Designing an antibody Fv against an Amphi-Trp domain-containing protein

The target was the Amphi-Trp domain-containing protein of [Candida] subhashii, possibly a single domain of it: MSQKESFELTIKADSSMGDVKELMENVLDLGGTIIEQTPEHNSLEIRLPRGKINDLDVSHVEHLQYVDDSKGETTTW

The starting Fv, numbered sequentially along each chain, was: VH: QVQLVESGGGVVQPGRSLRLSCAASGFTFKDYNMHWVRQTTGKGLEWVAIIYYKDGSKYYADSVKGRLTISRDNSKNTLYLQMNSLRVEDTALYYCARELKVGKKFLNHLDIWGQGTMVTVSS VL: DIQMTQSPSTLSASVGDRVTITCRASQSVFWLVAWYQQKPGKAPNLLIYKADNLHSGVPSRFSGSGSGTEFTLTISSLQPDDFATYYCQQVVNDITFGQGTRVEIK

Co-folded model of the target and the binder:
């Protein structure tokens, strides 16, 4: 069970820079990785260990979309 | 007073196995993510593996995946690295390291390191 | 894989000099960089975490700065105890270290 799942997060427009940093740190604390931040779209692409999305603090997330990562399932993180 | 002490290194032939141990003291071992990092004789630091304190989840560098296994015994305050199918390129000084808590989070920064145990794989 | 490239590879300086070491990431690592010091025959020691936070017990002559792809470790007044090799580390996507910068005191 070392596989990771990818998500695209849309950040709430009223979030501070500090709120986004805390979200990123929460991702790392859960064993995840941060793939890309696109501030002009208020988006953050992350990977989390399988099942850890349920532990993510989504208080500053407006939308959360699972990104199909079936081709990446054999990558090692 | 926080201390990590590695042991179990040595000289072995390719294809053989070794088990490294890391004895922890001076902190609540069960509450920390723990890592192995190696330093090759050619130089440079290379992360090897992590074990998460909460659920025991394990992750490995690509170069060692399937050959090295990280584990822990919280009752003995000990971290392990089982090293199988050893290759010459696994020759390195192996450190165990504790992950820094930043506030209440782990962010993959390594604040306490042992002095290392040397693994030499040569024919 | 995020590559961390340090410059210079070797640096010679005198006691009292201001020393600057640069680490460049192949893609953004935001603020998630650590700096380590390693003296010959010793384990690495954490100096800086989260790009610019001084770890407990580290002398105040050390400082870190940067974000995104470029990070700097600065020693404001080099001391004899600072002869060592310095490594940066990114922690965003996999863990990778820079190749090291060896600081020699003239």
């Amino acid at each position: 069970m070392s596989q990771k799942e990818s998500f695209e997060l849309t950040i709430k427009a009223d979030s501070s820079m500090g709120d986004v940093k805390e979200l990123m740190e929460n991702v790392l604390d859960l064993g995840g990785t941060i793939i890309e931040q696109t501030p002009e779209h208020n988006s953050l692409e992350i990977r989390l260990p399988r099942g850890k999305i349920n532990d993510l603090d989504v208080s500053h997330v407006e939308h959360l979309q699972y990104v199909d990562d079936s081709k990446g399932e054999t990558t090692t993180w | 007073q926080v201390q990590l002490v590695e042991s179990g290194g040595g000289v072995v032939q390719p294809g053989r196995s070794l088990r490294l141990s890391c004895a922890a003291s001076g902190f609540t071992f069960k509450d920390y993510n723990m890592h192995w990092v190696r330093q090759t004789t050619g130089k440079g630091l290379e992360w090897v593996a992590i074990i998460y304190y909460k659920d025991g989840s394990k992750y490995y560098a690509d170069s060692v995946k399937g050959r090295l296994t990280i584990s822990r015994d919280n009752s003995k305050n000990t971290l392990y690295l089982q090293m199988n199918s050893l290759r010459v390129e696994d020759t390195a000084l192996y450190y165990c390291a504790r992950e820094l808590k930043v506030g209440k989070k782990f962010l993959n920064h390594l604040d306490i390191w042992g002095q290392g145990t040397m693994v030499t794989v040569s024919s | 894989d995020i590559q961390m490239t340090q410059s210079p590879s070797t640096l010679s300086a005198s006691v009292g000099d201001r020393v600057t070491i640069t680490c460049r990431a192949s893609q953004s690592v935001f603020w998630l960089v650590a700096w380590y010091q390693q003296k010959p025959g010793k384990a690495p020691n954490l100096l800086i975490y989260k790009a610019d936070n001084l770890h407990s017990g580290v002398p105040s002559r050390f400082s870190g700065s940067g974000s995104g792809t470029e990070f700097t470790l600065t020693i404001s007044s080099l001391q004899p105890d600072d002869f060592a090799t310095y490594y940066c580390q990114q922690v965003v996507n996999d863990i990778t270290f820079g190749q090291g910068t060896r600081v020699e005191i003239k």

Every structure and outcome here is a model's prediction, not an experimental result.

1. What L:N93S produced was essentially unaltered predicted binding. (H: and L: mark the binder's heavy and light chains; target residues have no prefix.) The asparagine had only grazed T33, I34 and I35, and serine grazed T33 alone, so there was probably little to lose. Elsewhere, L:W31 gained contact with E25, and H:K105 lost a hydrogen bond to the E22 backbone. The starting design remained the template, meaning the best design so far.

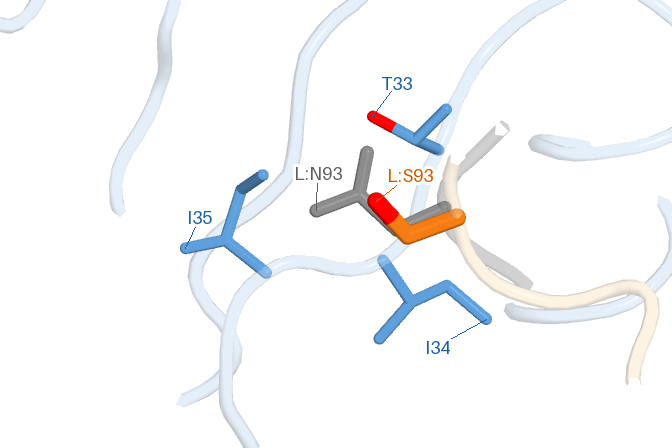
L:N93S is shown near T33, I34 and I35, with the old side chain gray, the new one orange and target residues blue. Here and below, any dashes link polar atoms that lie close in one sampled model; a bond that most other predictions lack is treated as absent in the text.

2. The model said L:L32R greatly weakened the interface. Leucine had rested against target L28, whereas the arginine candidate could not be placed reliably. A long, charged side chain presumably suited this nonpolar contact poorly. The template was unchanged.

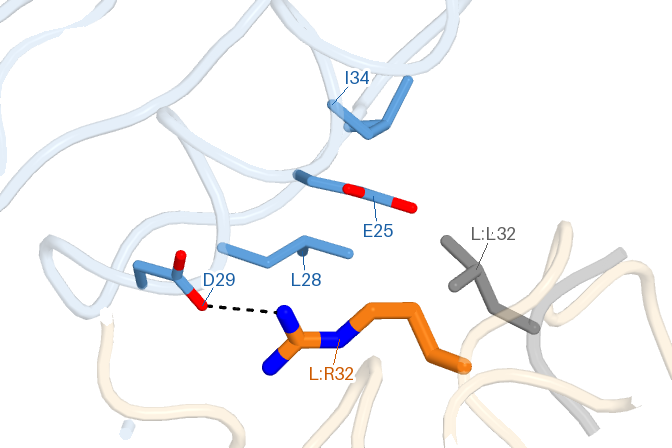
L:L32R is shown with target E25, L28, D29 and I34.

3. What L:L32F did was boost predicted binding. Leucine had reached only L28, while phenylalanine lay against M24, E25 and L28. The broader ring probably covered more of this target helix while keeping the contact nonpolar. This candidate became the template.

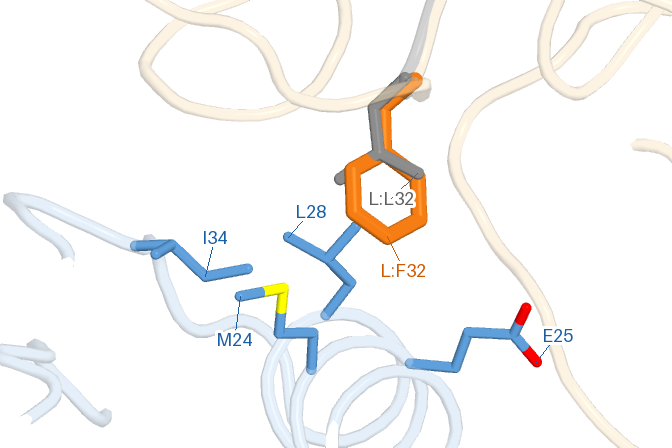
L:L32F is shown with target M24, E25, L28 and I34.

4. The substitution H:N108L was classed by prediction as strongly affinity-reducing. Asparagine had merely brushed W77, and leucine gave no dependable binding arrangement. So faint a contact did not explain the loss, though the loop may have lacked room for a branched, nonpolar group. The substitution was dropped.

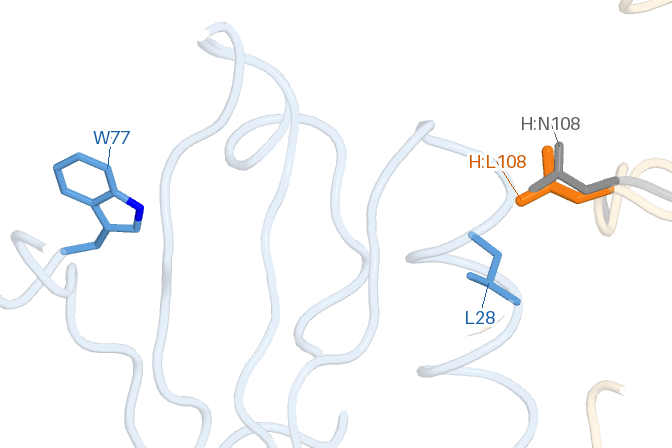
H:N108L is shown with target L28 and W77.

5. L:D94H produced much the same computed binding. Histidine kept aspartate's contact with T76 but lost its hydrogen bond to that residue's backbone. New contacts of H:I50 with W77 and H:K65 with T75 may have compensated. The template stood.

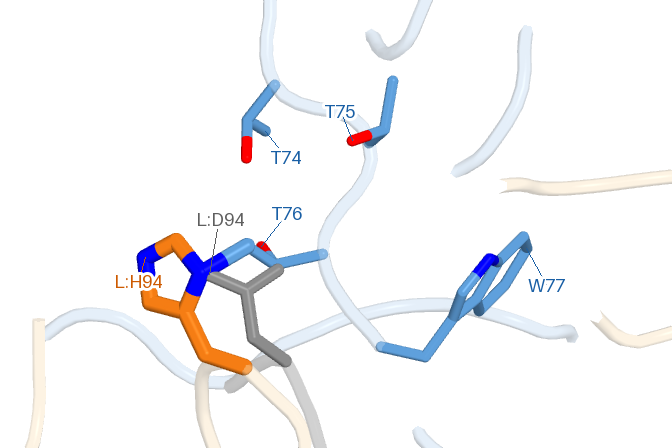
L:D94H is shown with target T74, T75, T76 and W77.

6. According to the model, H:L107F severely weakened the interface. Leucine had sat against E25, and with phenylalanine no trustworthy complex emerged. Since both are nonpolar, the ring's bulk or rigidity was the likelier difficulty. Leucine was retained.

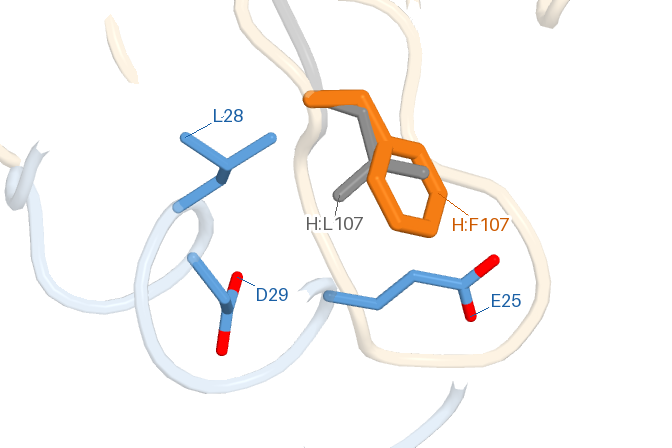
H:L107F is shown with target E25, L28 and D29.

7. The effect of H:Y52Q was to raise predicted binding. Tyrosine had leaned on G31, whereas glutamine hydrogen-bonded to target K52. A flexible amide is a good partner for lysine, and this bond apparently outweighed the loss of H:Y59's contacts with K4 and W77. The substitution joined the template.

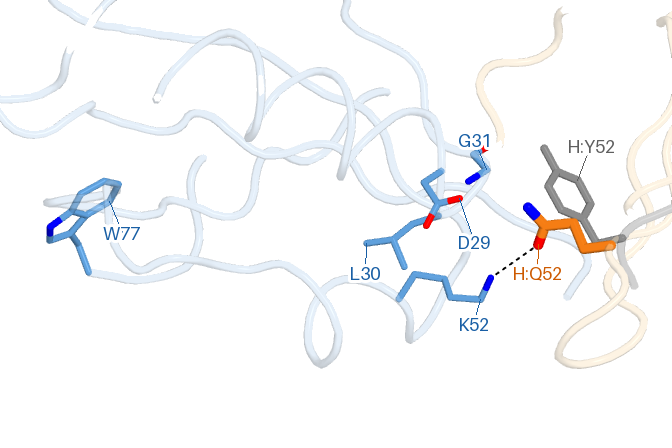
H:Y52Q is shown with target D29, L30, G31, K52 and W77.

8. H:H109F was predicted to be affinity-enhancing. Neither residue at this CDR-H3 position touched the target consistently, so the contacts offered no explanation, although better support of the loop was a possibility. The substitution was carried forward.

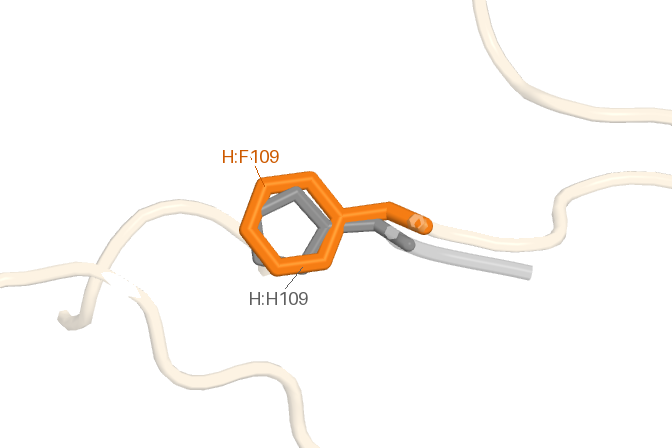
H:H109F is shown, with no target residue near enough to draw.

9. What L:W31D produced was roughly unchanged modelled binding. Tryptophan had covered K21 and M24. Aspartate gave up M24 but stayed against K21 and formed a salt bridge with it, seemingly an even trade of nonpolar surface for charge pairing. The template kept tryptophan.

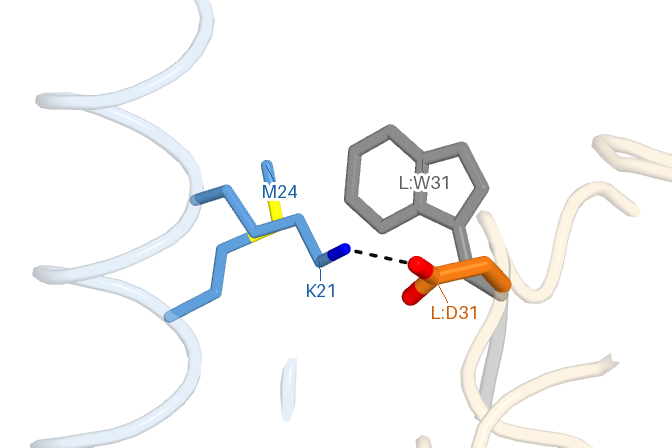
L:W31D is shown with target K21 and M24.

10. The model said H:N108G and L:V92A together strengthened the interface. H:N108 had grazed L28, and glycine made no lasting target contact. L:V92 had pressed against I34, while alanine made a backbone-to-backbone hydrogen bond with it. L:D94 also gained a salt bridge to K4. Smaller residues may have let the loops settle better, but neither substitution could be credited alone. Both entered the template.

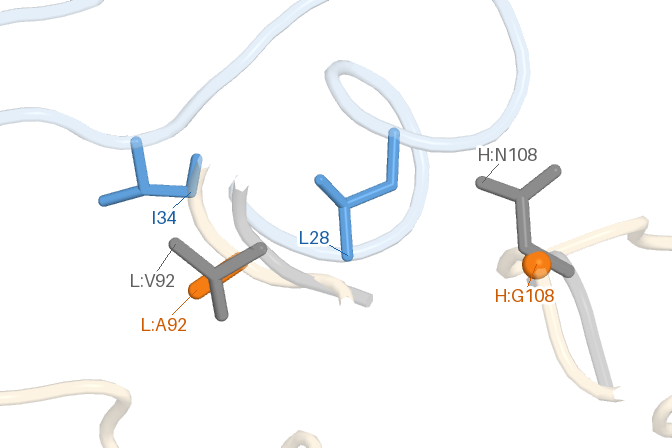
L:V92A and H:N108G are shown with target L28 and I34.

11. H:G103D basically left predicted binding as it was. Neither glycine nor aspartate engaged the target steadily from this part of CDR-H3, so the added charge probably had no partner. The substitution was not kept.

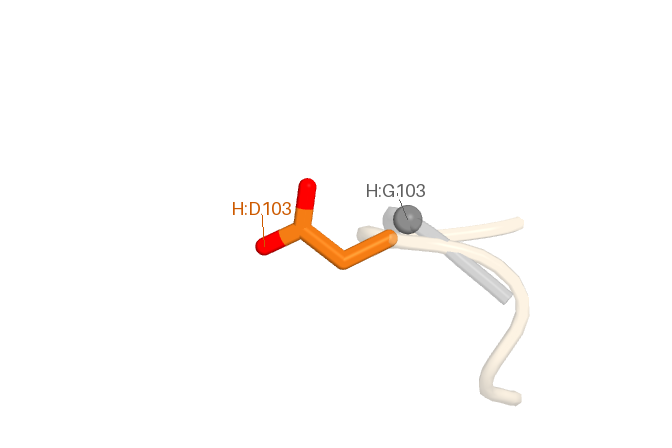
H:G103D is shown, with no target residue near enough to draw.

12. The pair H:Q52H and L:D94P was computed to be affinity-reducing. Histidine lost glutamine's hydrogen bond to target K52 and only brushed D29. Proline lost aspartate's salt bridge to K4 and skimmed T33, T76 and W77. L:K50 was no longer close to the like-charged K21, but that relief was apparently insufficient. Either substitution could have caused the decline, and both were discarded.

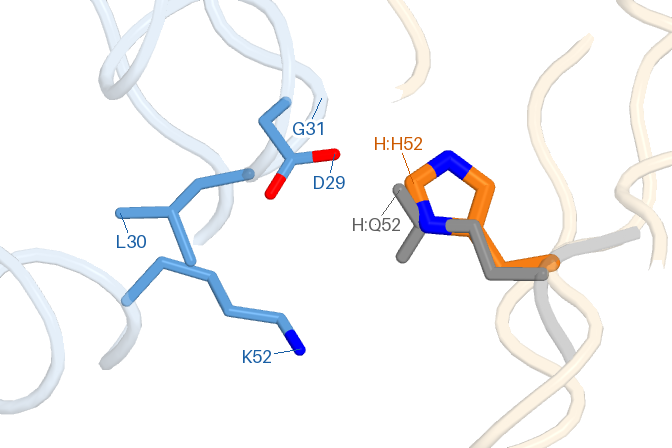
H:Q52H is shown with target D29, L30, G31 and K52.

13. H:F106W with H:L107M produced weaker predicted binding. Tryptophan kept the hydrogen bond from its backbone to D29 and added one to the D29 backbone. Methionine touched L28 as well as leucine's partner, E25. These gains did not account for the decline, nor could the substitutions be judged separately. The template stayed as it was.

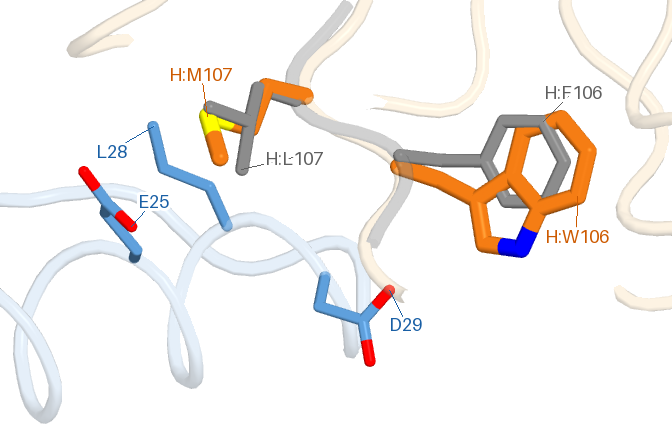
H:F106W and H:L107M are shown with target E25, L28 and D29.

14. In the model, L:F32N drastically weakened the interface. Phenylalanine had spanned M24, E25 and L28, and the asparagine candidate found no convincing placement. Together with the arginine result, this suggested that the patch needed a nonpolar partner. Phenylalanine stayed.

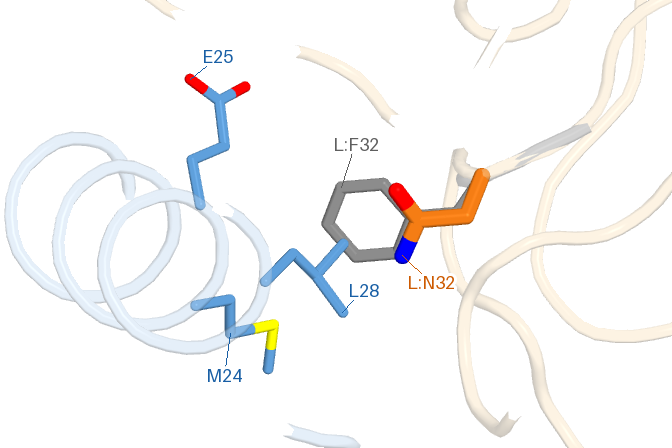
L:F32N is laid onto the earlier design's pose, with target M24, E25 and L28.

15. What L:D94N did was leave expected binding about level. The neutral amide gave up the salt bridge to K4, but lay against W77 and hydrogen-bonded to its backbone. As with histidine earlier, alternative contacts seemed to make up the difference. The template kept aspartate.

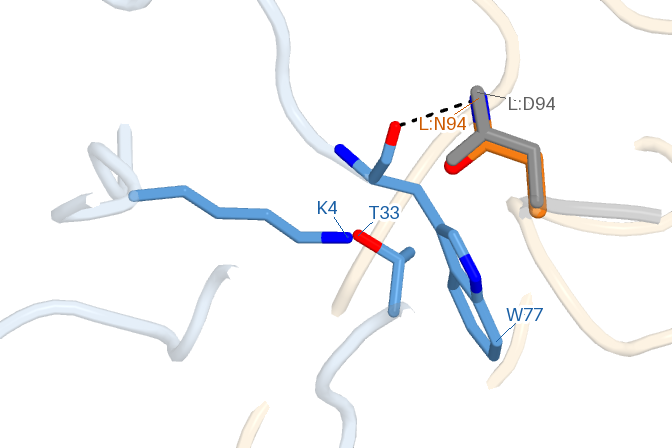
L:D94N is shown with target K4, T33 and W77.

16. The combination of H:L107V and L:F30Y was predicted to be affinity-reducing. Valine kept contact with E25 and added L28. Tyrosine retained M24, I34 and Q37, lost E36, and hydrogen-bonded to the Q37 backbone. The contacts gave no clear cause, and neither substitution was tested alone. Neither was adopted.

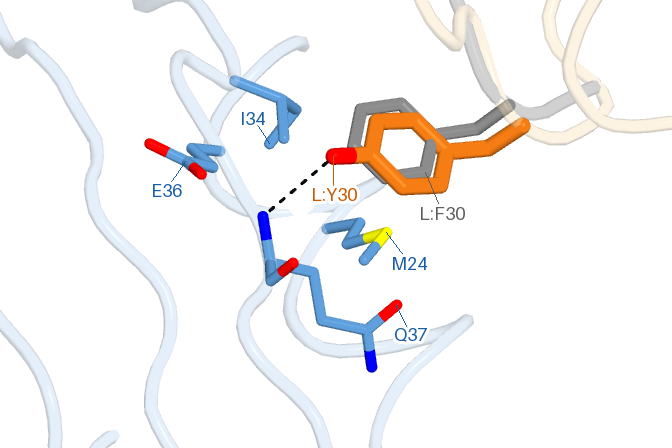
L:F30Y is shown with target M24, I34, E36 and Q37.

17. What L:K50H produced was weaker computed binding. Lysine had formed a salt bridge with E25 despite lying near the positive K21, while histidine made only a hydrogen bond to E25. Histidine is mostly uncharged at neutral pH, so the lost attraction probably mattered more than the repulsion removed. Lysine was retained.

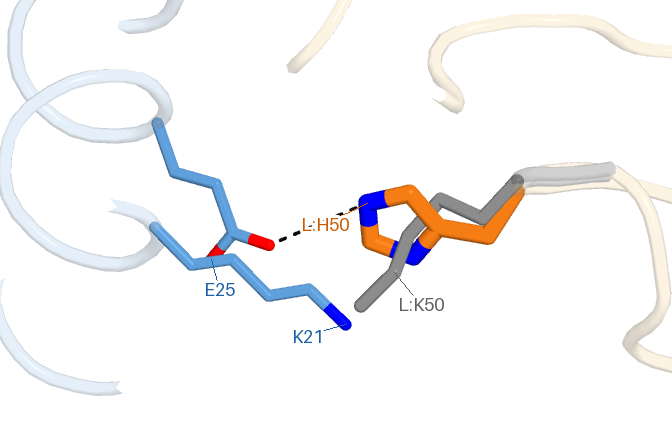
L:K50H is shown with target K21 and E25.

The best design was candidate 10, carrying L:L32F, H:Y52Q, H:H109F, H:N108G and L:V92A. It was predicted to bind far better than the start, with a confidently modelled interface. Its sequence was: VH: QVQLVESGGGVVQPGRSLRLSCAASGFTFKDYNMHWVRQTTGKGLEWVAIIQYKDGSKYYADSVKGRLTISRDNSKNTLYLQMNSLRVEDTALYYCARELKVGKKFLGFLDIWGQGTMVTVSS VL: DIQMTQSPSTLSASVGDRVTITCRASQSVFWFVAWYQQKPGKAPNLLIYKADNLHSGVPSRFSGSGSGTEFTLTISSLQPDDFATYYCQQVANDITFGQGTRVEIK

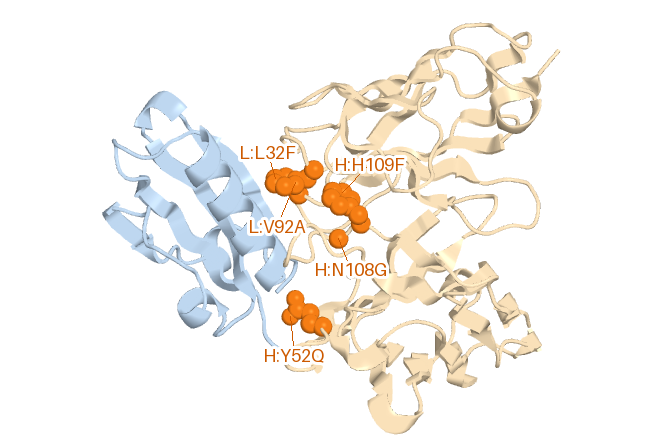
The whole final complex is shown with the target pale blue, the binder pale orange and side chains that differ from the start as orange spheres.

Against this target, the predictions favored nonpolar cover for the helical patch at M24, E25 and L28. Phenylalanine served best among the residues tried at L:32, with L:F30 reaching from M24 to the strand at I34, E36 and Q37. Leucine was the safest choice at H:107, against E25: every candidate that replaced it fared worse, although only phenylalanine was tested alone.

Around that patch, the predictions favored matched polar partners, notably glutamine at H:52 for target K52 and lysine at L:50 for E25. The final model also held salt bridges from H:D55 to K52 and H:K105 to E22, neither probed by substitution, and hydrogen bonds from the backbones of H:F106 to D29 and L:A92 to I34. Small residues at H:108 and L:92 were favored as a pair, and phenylalanine at H:109 helped without steady target contact.

The changes to avoid, on these predictions, were charged or polar residues at L:32, a ring at H:107, leucine at H:108 and loss of the charge at L:50. Positions L:31, L:93, L:94 and H:103 tolerated the single substitutions tried, and added contacts alone did not guarantee better predicted binding.